The starting design was an antibody Fv set against a barstar (barnase inhibitor) domain-containing protein from Streptomyces. Its heavy chain (HC) covered the end of a helix and the following loop and strand, while its light chain (LC) reached across neighbouring strands.

Target: MTDIVIDLDGVTDKAGLMDRFAEGLRLPDWFGRNWDALTDVLRDQEERRIVVRDWRPYAKARPDEWEIALEIFEEARVPVLLAL

Starting design: VH: EVQLVQSGAEVKKPGSSVKVSCKASGGTFSKSTISWVRQAPGQGLEWMGVILIKWNLKNYAQKFQGRVTITADESTSTAYMELSSLRSEDTAVYYCARGLGVPFSGSSEIYWGQGTLVTVSS VL: NFMLTQPHSVSESPGKTVTISCTRSSGSIGDDFVQWYQQRPGSAPTTVIYDDDKRASGVPDRFSGSIDSSSNSASLTISGLKTEDEADYYCQSVDVFNLAWVFGGGTKLTVL

Co-folded model of the target and the binder:
Amino acid sequence: MTDIVIDLDGVTDKAGLMDRFAEGLRLPDWFGRNWDALTDVLRDQEERRIVVRDWRPYAKARPDEWEIALEIFEEARVPVLLAL
Amino acid sequence: EVQLVQSGAEVKKPGSSVKVSCKASGGTFSKSTISWVRQAPGQGLEWMGVILIKWNLKNYAQKFQGRVTITADESTSTAYMELSSLRSEDTAVYYCARGLGVPFSGSSEIYWGQGTLVTVSS
Amino acid sequence: NFMLTQPHSVSESPGKTVTISCTRSSGSIGDDFVQWYQQRPGSAPTTVIYDDDKRASGVPDRFSGSIDSSSNSASLTISGLKTEDEADYYCQSVDVFNLAWVFGGGTKLTVL
Repeated sequence: MTDIVIDLDGVTDKAGLMDRFAEGLRLPDWFGRNWDALTDVLRDQEERRIVVRDWRPYAKARPDEWEIALEIFEEARVPVLLAL
Repeated sequence: EVQLVQSGAEVKKPGSSVKVSCKASGGTFSKSTISWVRQAPGQGLEWMGVILIKWNLKNYAQKFQGRVTITADESTSTAYMELSSLRSEDTAVYYCARGLGVPFSGSSEIYWGQGTLVTVSS
Repeated sequence: NFMLTQPHSVSESPGKTVTISCTRSSGSIGDDFVQWYQQRPGSAPTTVIYDDDKRASGVPDRFSGSIDSSSNSASLTISGLKTEDEADYYCQSVDVFNLAWVFGGGTKLTVL
């Protein structure tokens, strides 16, 4: 099992969040960069854990979107954990 | 309302096993993180292990590795902790503790069961 | 892997303010959430503070939590002490990468 760290340091919008996930998960250029696409990506993950850190600035800037993200993380095929 | 109700007190002989249950109500059981924590008489809280129920992902404190097994049954919303090869030092109150939502998020309070006294004596 | 250190006991008079410290031995206290639990004699623990500084349901606002990065510690502060606050208090943090909970040793609060 491999740990993948998604660092949201300095990220306060959806485009930035999607960039960090695309980088960390090495997603292809055709990744849709929207919540539905992220849901599909996280449902396809195998044999890893994802740790998302430095997320408090995003949560403060975009609280409604952060709730969407949390729901997506809860439904992922692999563990998605939060750290500061 | 989140509630955790544990099985009753048990008296065990050294070398035997005990299995404590923790029935959860409220919230979505599969989205739970459940830790087991024990407390010997006059002592502090000692973490034993955790299960992330959705992924059946477990980890145990090194002290209990090889003796403890944590499981969950989604159909009854019940978690279990089994401790084998019991010794007198295992005499303690055993608690389950439940977090909801994304694991280790800290975004919700932790809920505790009432505790289960396990006494190990000959 | 890290340890959390609390004073063994604290005492203070009714109406006064007490602060219980929780110092992290390695890594930053700010890396992981801190929870605080109250345990009265003969009872299960109950959460008083979660997410470093959020009060749990039903907890009076005289209970507060804080983080101090410079001393690498968390603190539980109880103002307007009441005799009902007499209990053991535990801090707890998490080691996310090792899927582990870490408890402090506990602090006995006496209200005299």

Numbering runs sequentially along each chain, and residues without an HC or LC label are the target's. HC Trp55 hydrogen-bonded to the backbone from Ala76 to Val78, HC Val102 and LC Val96 met hydrophobic side chains, and LC aspartates paired with Arg53 and Arg56. All structures and binding outcomes here were computed, and none was checked by experiment.

The first variant, HC Lys54 to Leu, was predicted to improve binding and became the running best. This CDR-H2 residue kept its contact with Glu74 but left Glu75, as did HC Lys31. These losses do not explain the gain.

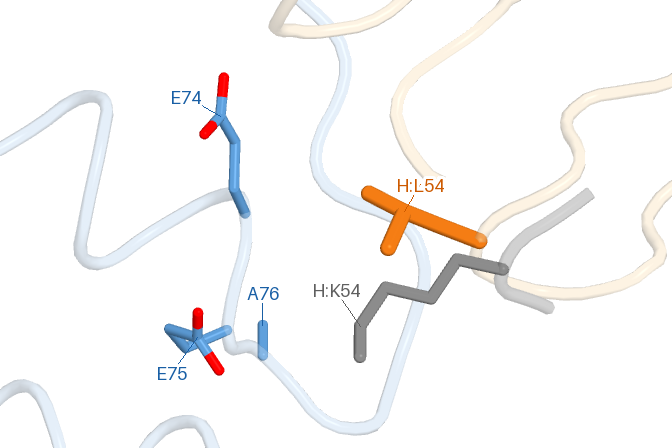
HC Lys54 to Leu, with the old side chain gray, the new one orange, and target Glu74, Glu75 and Ala76 blue. In every panel, a dashed line is a polar contact in that particular model; the text goes by what most predictions agree on, which may be fewer bonds.

HC Leu54 to Tyr with HC Pro103 to Leu came out far behind in the prediction. The CDR-H3 leucine reached Phe73, Val80 and Leu82, and the tyrosine hydrogen-bonded to the Glu74 backbone. However, HC Trp55 lost its bonds to Ala76 and Val78, which may have outweighed those additions.

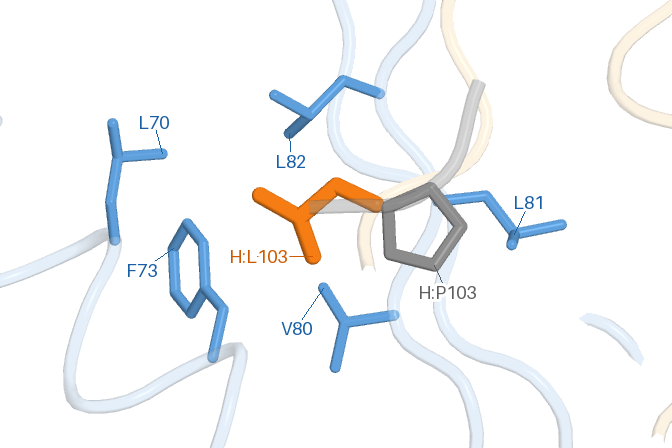
HC Pro103 to Leu near target Phe73, Val80 and Leu82.

HC Pro103 to Phe with LC Phe33 to Pro left predicted binding about the same. The new ring spread over Leu70, Phe73 and Leu82, but the CDR-L1 proline gave up target Trp55, and hydrogen bonds to Glu74 and Ala76 disappeared. Gains and losses may have cancelled.

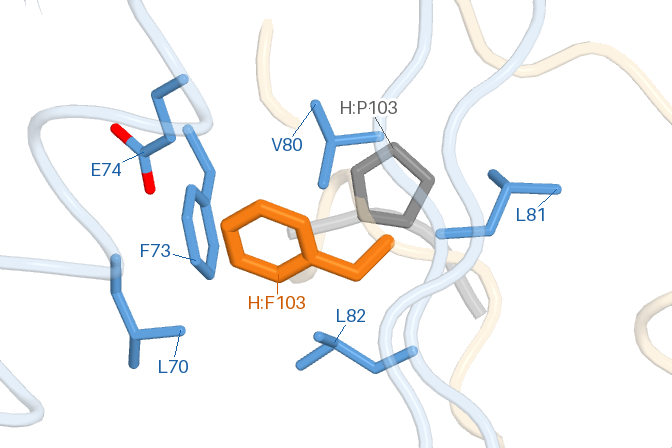
HC Pro103 to Phe near target Leu70, Phe73 and Leu82.

Pairing HC Gly101 to Asn with LC Asp51 to Asn made little difference to the calculation. Neither asparagine held a steady contact, and the CDR-L2 change removed a salt bridge to Arg56. That bridge seemed dispensable, perhaps because LC Asp52 supplied another.

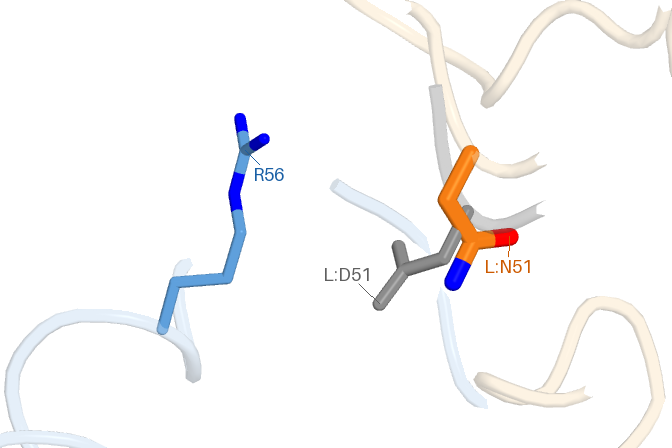
LC Asp51 to Asn beside target Arg56.

HC Leu54 to Tyr with HC Pro103 to Ile was strongly disfavored by the calculation. The tyrosine only grazed Glu74, the isoleucine traded Leu81 for Leu82, and hydrogen bonds to Glu74 and Leu84 were lost. Both variants with this tyrosine fared poorly, though neither isolated it.

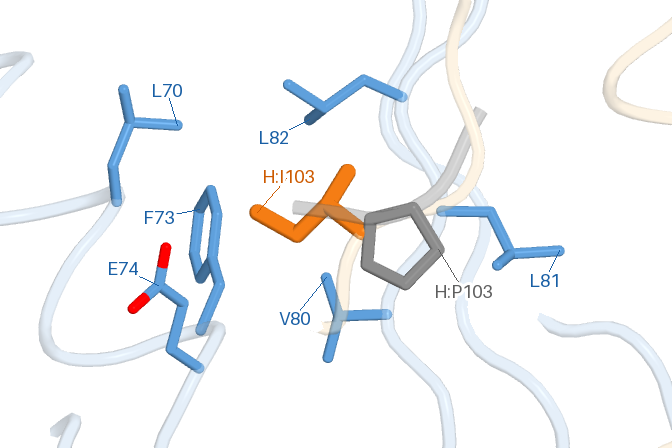
HC Pro103 to Ile near target Leu81 and Leu82.

On its own, LC Phe33 to Trp was predicted to impair binding. The larger ring kept Leu84 but lost target Trp55, and may have been too bulky for this spot.

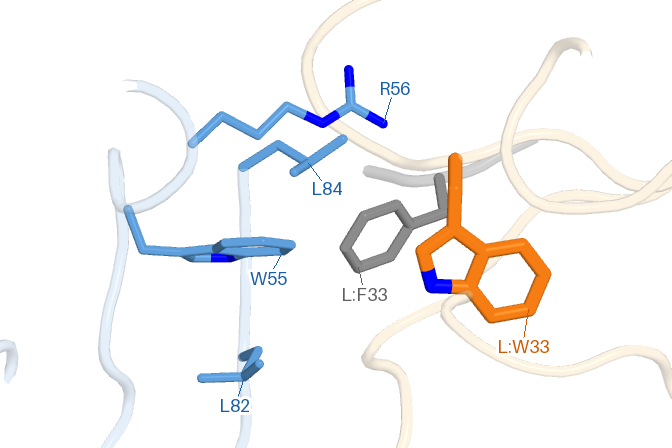
LC Phe33 to Trp near target Trp55 and Leu84.

HC Trp55 to Arg with HC Val102 to Thr was predicted to diminish binding sharply. Arginine still hydrogen-bonded to the target backbone, but threonine lost Leu82 and merely brushed Leu70 and Glu74. Its hydroxyl probably suited this greasy patch poorly, although either change could have been responsible.

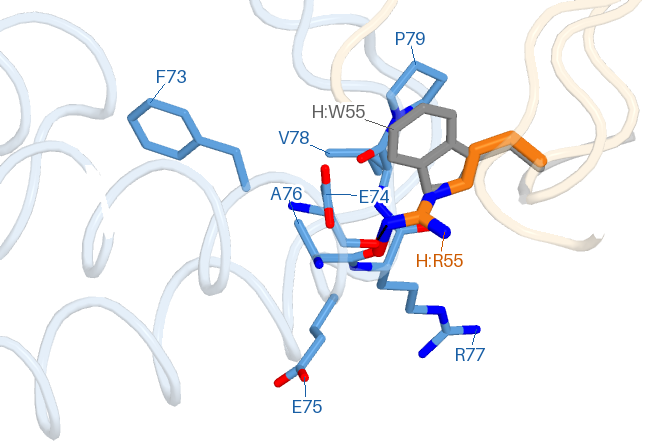
HC Trp55 to Arg along target Phe73 to Pro79.

LC Phe33 to Met with LC Leu99 to Val came out about level in the prediction. Methionine preserved the contacts with target Trp55 and Leu84, while the CDR-L3 position stayed at the fringe of Arg49 and Leu81.

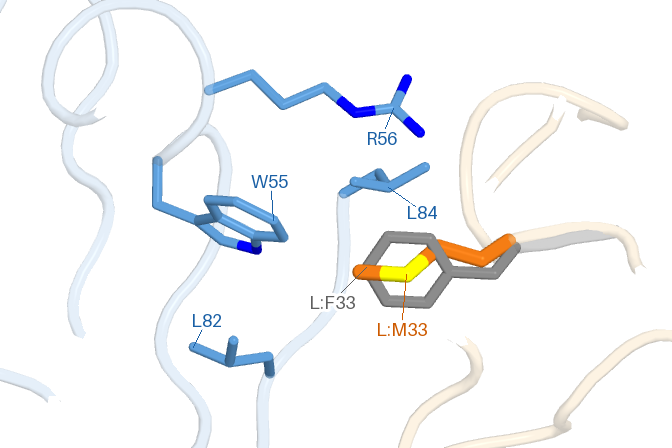
LC Phe33 to Met near target Trp55 and Leu84.

HC Lys31 to Asn, in CDR-H1, was disfavored by the calculation. Lysine had lain against Glu74 and formed a salt bridge that the short, neutral asparagine could not replace. HC Val102 also lost its backbone hydrogen bond to that glutamate.

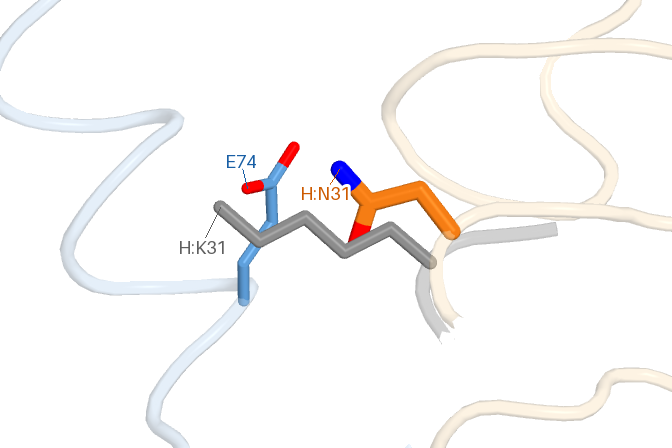
HC Lys31 to Asn beside target Glu74.

LC Phe33 to Val with LC Asp52 to Glu came out ahead in the prediction, and both joined HC Leu54 in the running best. Valine kept Leu84 but released target Trp55, and glutamate maintained the bridge to Arg56. The contacts reveal neither why this helped nor which change mattered.

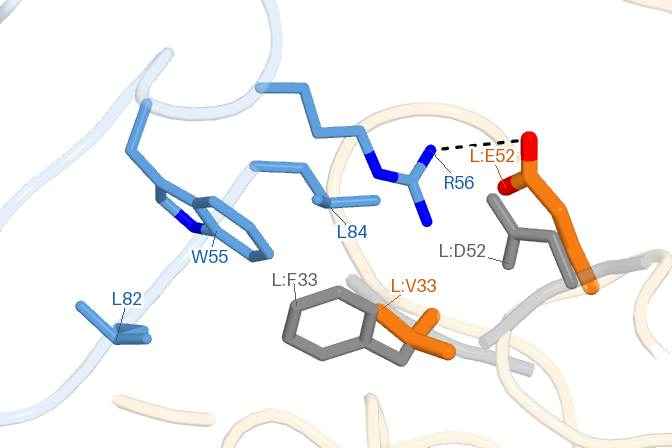
LC Phe33 to Val and LC Asp52 to Glu near target Trp55, Arg56 and Leu84.

HC Pro103 to Leu, now tried alone, was predicted to diminish binding. Proline had only skimmed the strand, whereas leucine rested on Leu82 and made a backbone hydrogen bond there. But HC Val102 lost Leu70, Glu74 and Leu82, suggesting that one residue gained at its neighbour's expense.

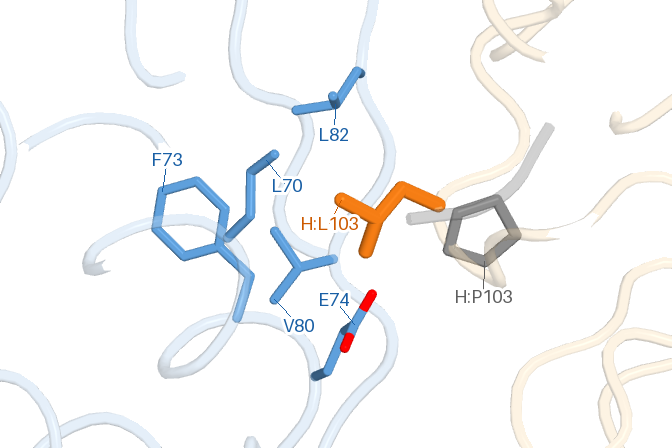
HC Pro103 to Leu near target Leu70, Glu74 and Leu82.

HC Pro103 to Ile with LC Phe97 to Ile came out behind in the prediction. HC Ile103 reached Phe73 and Leu82, while HC Val102 shed the same contacts as before. In CDR-L3, the smaller side chain kept Val51 but no longer reached Val5.

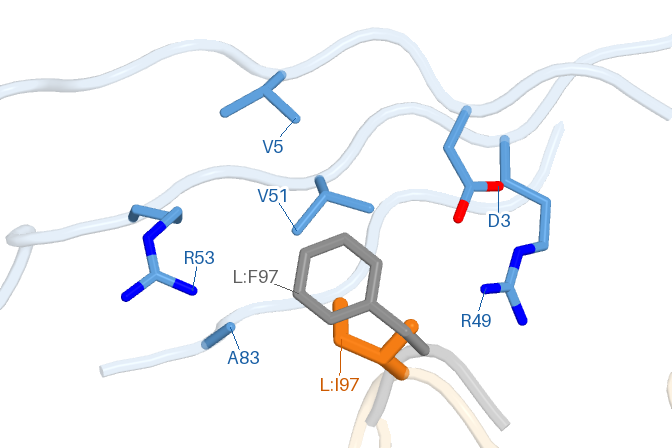
LC Phe97 to Ile near target Val5, Arg49 and Val51.

HC Trp55 to Leu with HC Gly101 to Ala was heavily disfavored by the calculation. No reliable placement emerged, so new contacts could not be read. Leucine cannot donate a side-chain hydrogen bond as tryptophan can, which may have contributed.

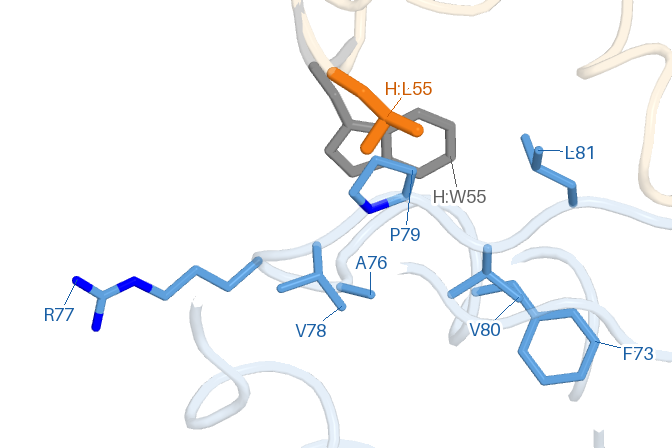
HC Trp55 to Leu, overlaid on the earlier design's pose, near target Ala76 to Val80.

HC Trp55 to His with HC Ser105 to Leu was predicted to impair binding severely. Histidine still touched Val78 and Pro79 but lacked the hydrogen bonds to the loop. In CDR-H3, leucine made little of serine's former contact with Leu82, and HC Val102 came away from Leu70 and Leu82.

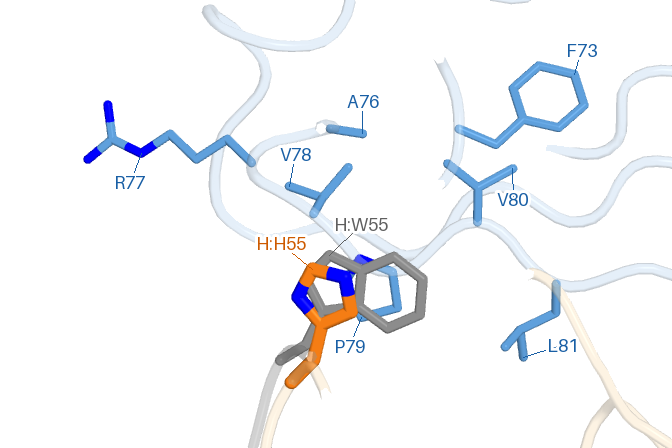
HC Trp55 to His near target Ala76, Val78 and Pro79.

LC Val96 to Tyr fell far behind in the prediction. This CDR-L3 residue kept Ala83 but exchanged Leu81 for Val51, while LC Phe97 lost Val5 and HC Val102 lost Leu70. The large ring may have nudged both chains out of position.

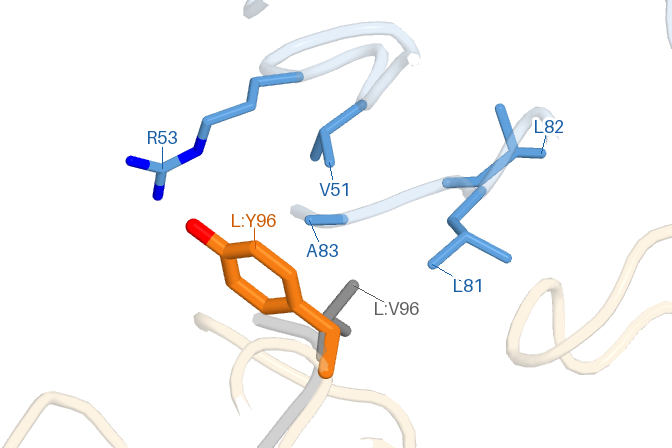
LC Val96 to Tyr near target Val51, Leu81 and Ala83.

HC Trp55 to Val was predicted to diminish binding greatly. The antibody adopted a different pose, with valine on Leu70, away from the loop. This isolated change suggested that the tryptophan helped set the whole orientation.

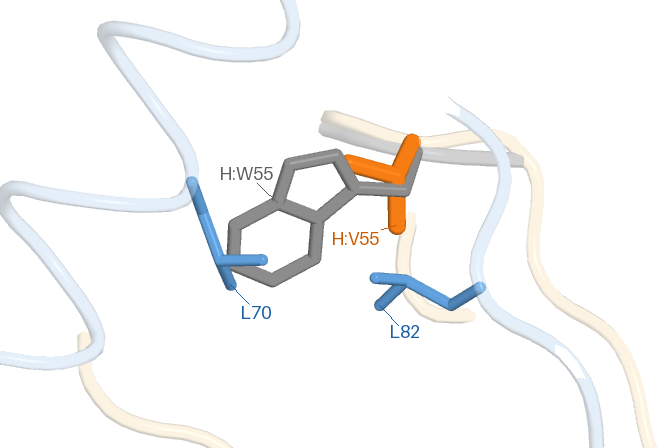
HC Trp55 to Val, with the old binder overlaid on the new pose, near target Leu70 and Leu82.

LC Val96 to Asp was strongly disfavored by the calculation, which settled on no trustworthy arrangement. Valine had sat against Leu81 and Ala83, where burying a charge would probably be costly.

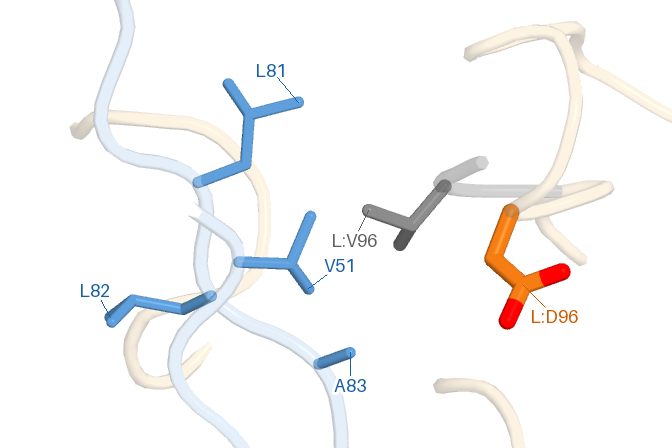
LC Val96 to Asp, overlaid on the earlier design's pose, near target Leu81 and Ala83.

HC Val102 to Phe with LC Glu52 to Tyr was predicted to boost binding, and both entered the running best. Phenylalanine retained Leu70, Glu74 and Leu82 and added Phe73 and Val80, spanning helix and strand. Tyrosine abandoned the Arg56 bridge to lie on Leu84, which LC Val33 released. Broader hydrophobic burial plausibly paid for the lost polar contacts, though neither change was tested alone.

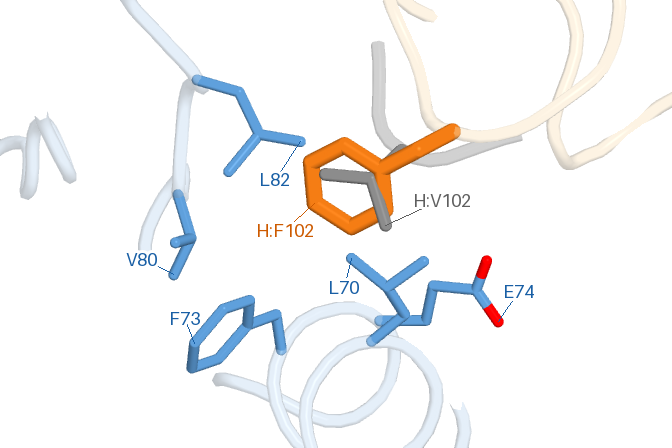
HC Val102 to Phe among target Leu70, Phe73, Glu74, Val80 and Leu82.

That variant was the overall best and came out far ahead of the start in the prediction, with a confidently modelled interface. Its net changes were HC Lys54 to Leu, HC Val102 to Phe, LC Phe33 to Val and LC Asp52 to Tyr.

Final design: VH: EVQLVQSGAEVKKPGSSVKVSCKASGGTFSKSTISWVRQAPGQGLEWMGVILILWNLKNYAQKFQGRVTITADESTSTAYMELSSLRSEDTAVYYCARGLGFPFSGSSEIYWGQGTLVTVSS VL: NFMLTQPHSVSESPGKTVTISCTRSSGSIGDDVVQWYQQRPGSAPTTVIYDYDKRASGVPDRFSGSIDSSSNSASLTISGLKTEDEADYYCQSVDVFNLAWVFGGGTKLTVL

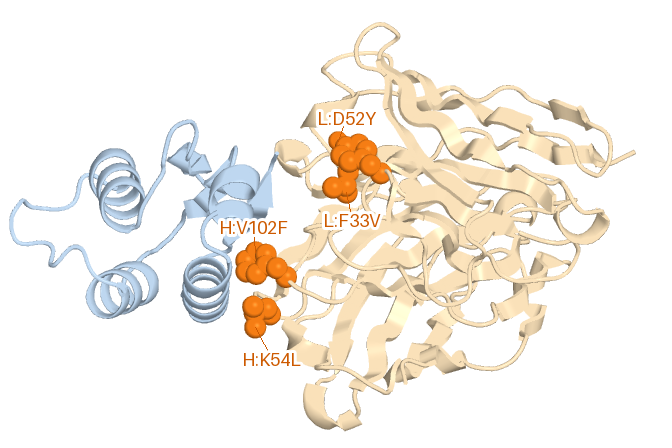
The final complex, with the target pale blue, the binder pale orange and side chains that differ from the start as orange spheres.

For this target, the predictions favored hydrophobic coverage from Leu70 and Phe73 across the Val80 to Ala83 strand, held by a few polar contacts. They favored tryptophan at HC 55 to grip the loop backbone, a small nonpolar valine at LC 96 against Leu81 and Ala83, and lysine at HC 31 to pair with Glu74. Leucine was preferred to lysine at HC 54. On the weaker evidence of paired changes, aromatic rings suited HC 102 between helix and strand, LC 97 over Val5 and Val51, and LC 52 on Leu84, while either salt bridge to Arg56 seemed expendable if the other remained.

The predictions argued against replacing HC Trp55, putting bulk or charge at LC 96, and using tryptophan at LC 33 or, less certainly, tyrosine at HC 54. They also favored keeping HC Pro103, since larger residues there made new contacts, but always in variants that lost others.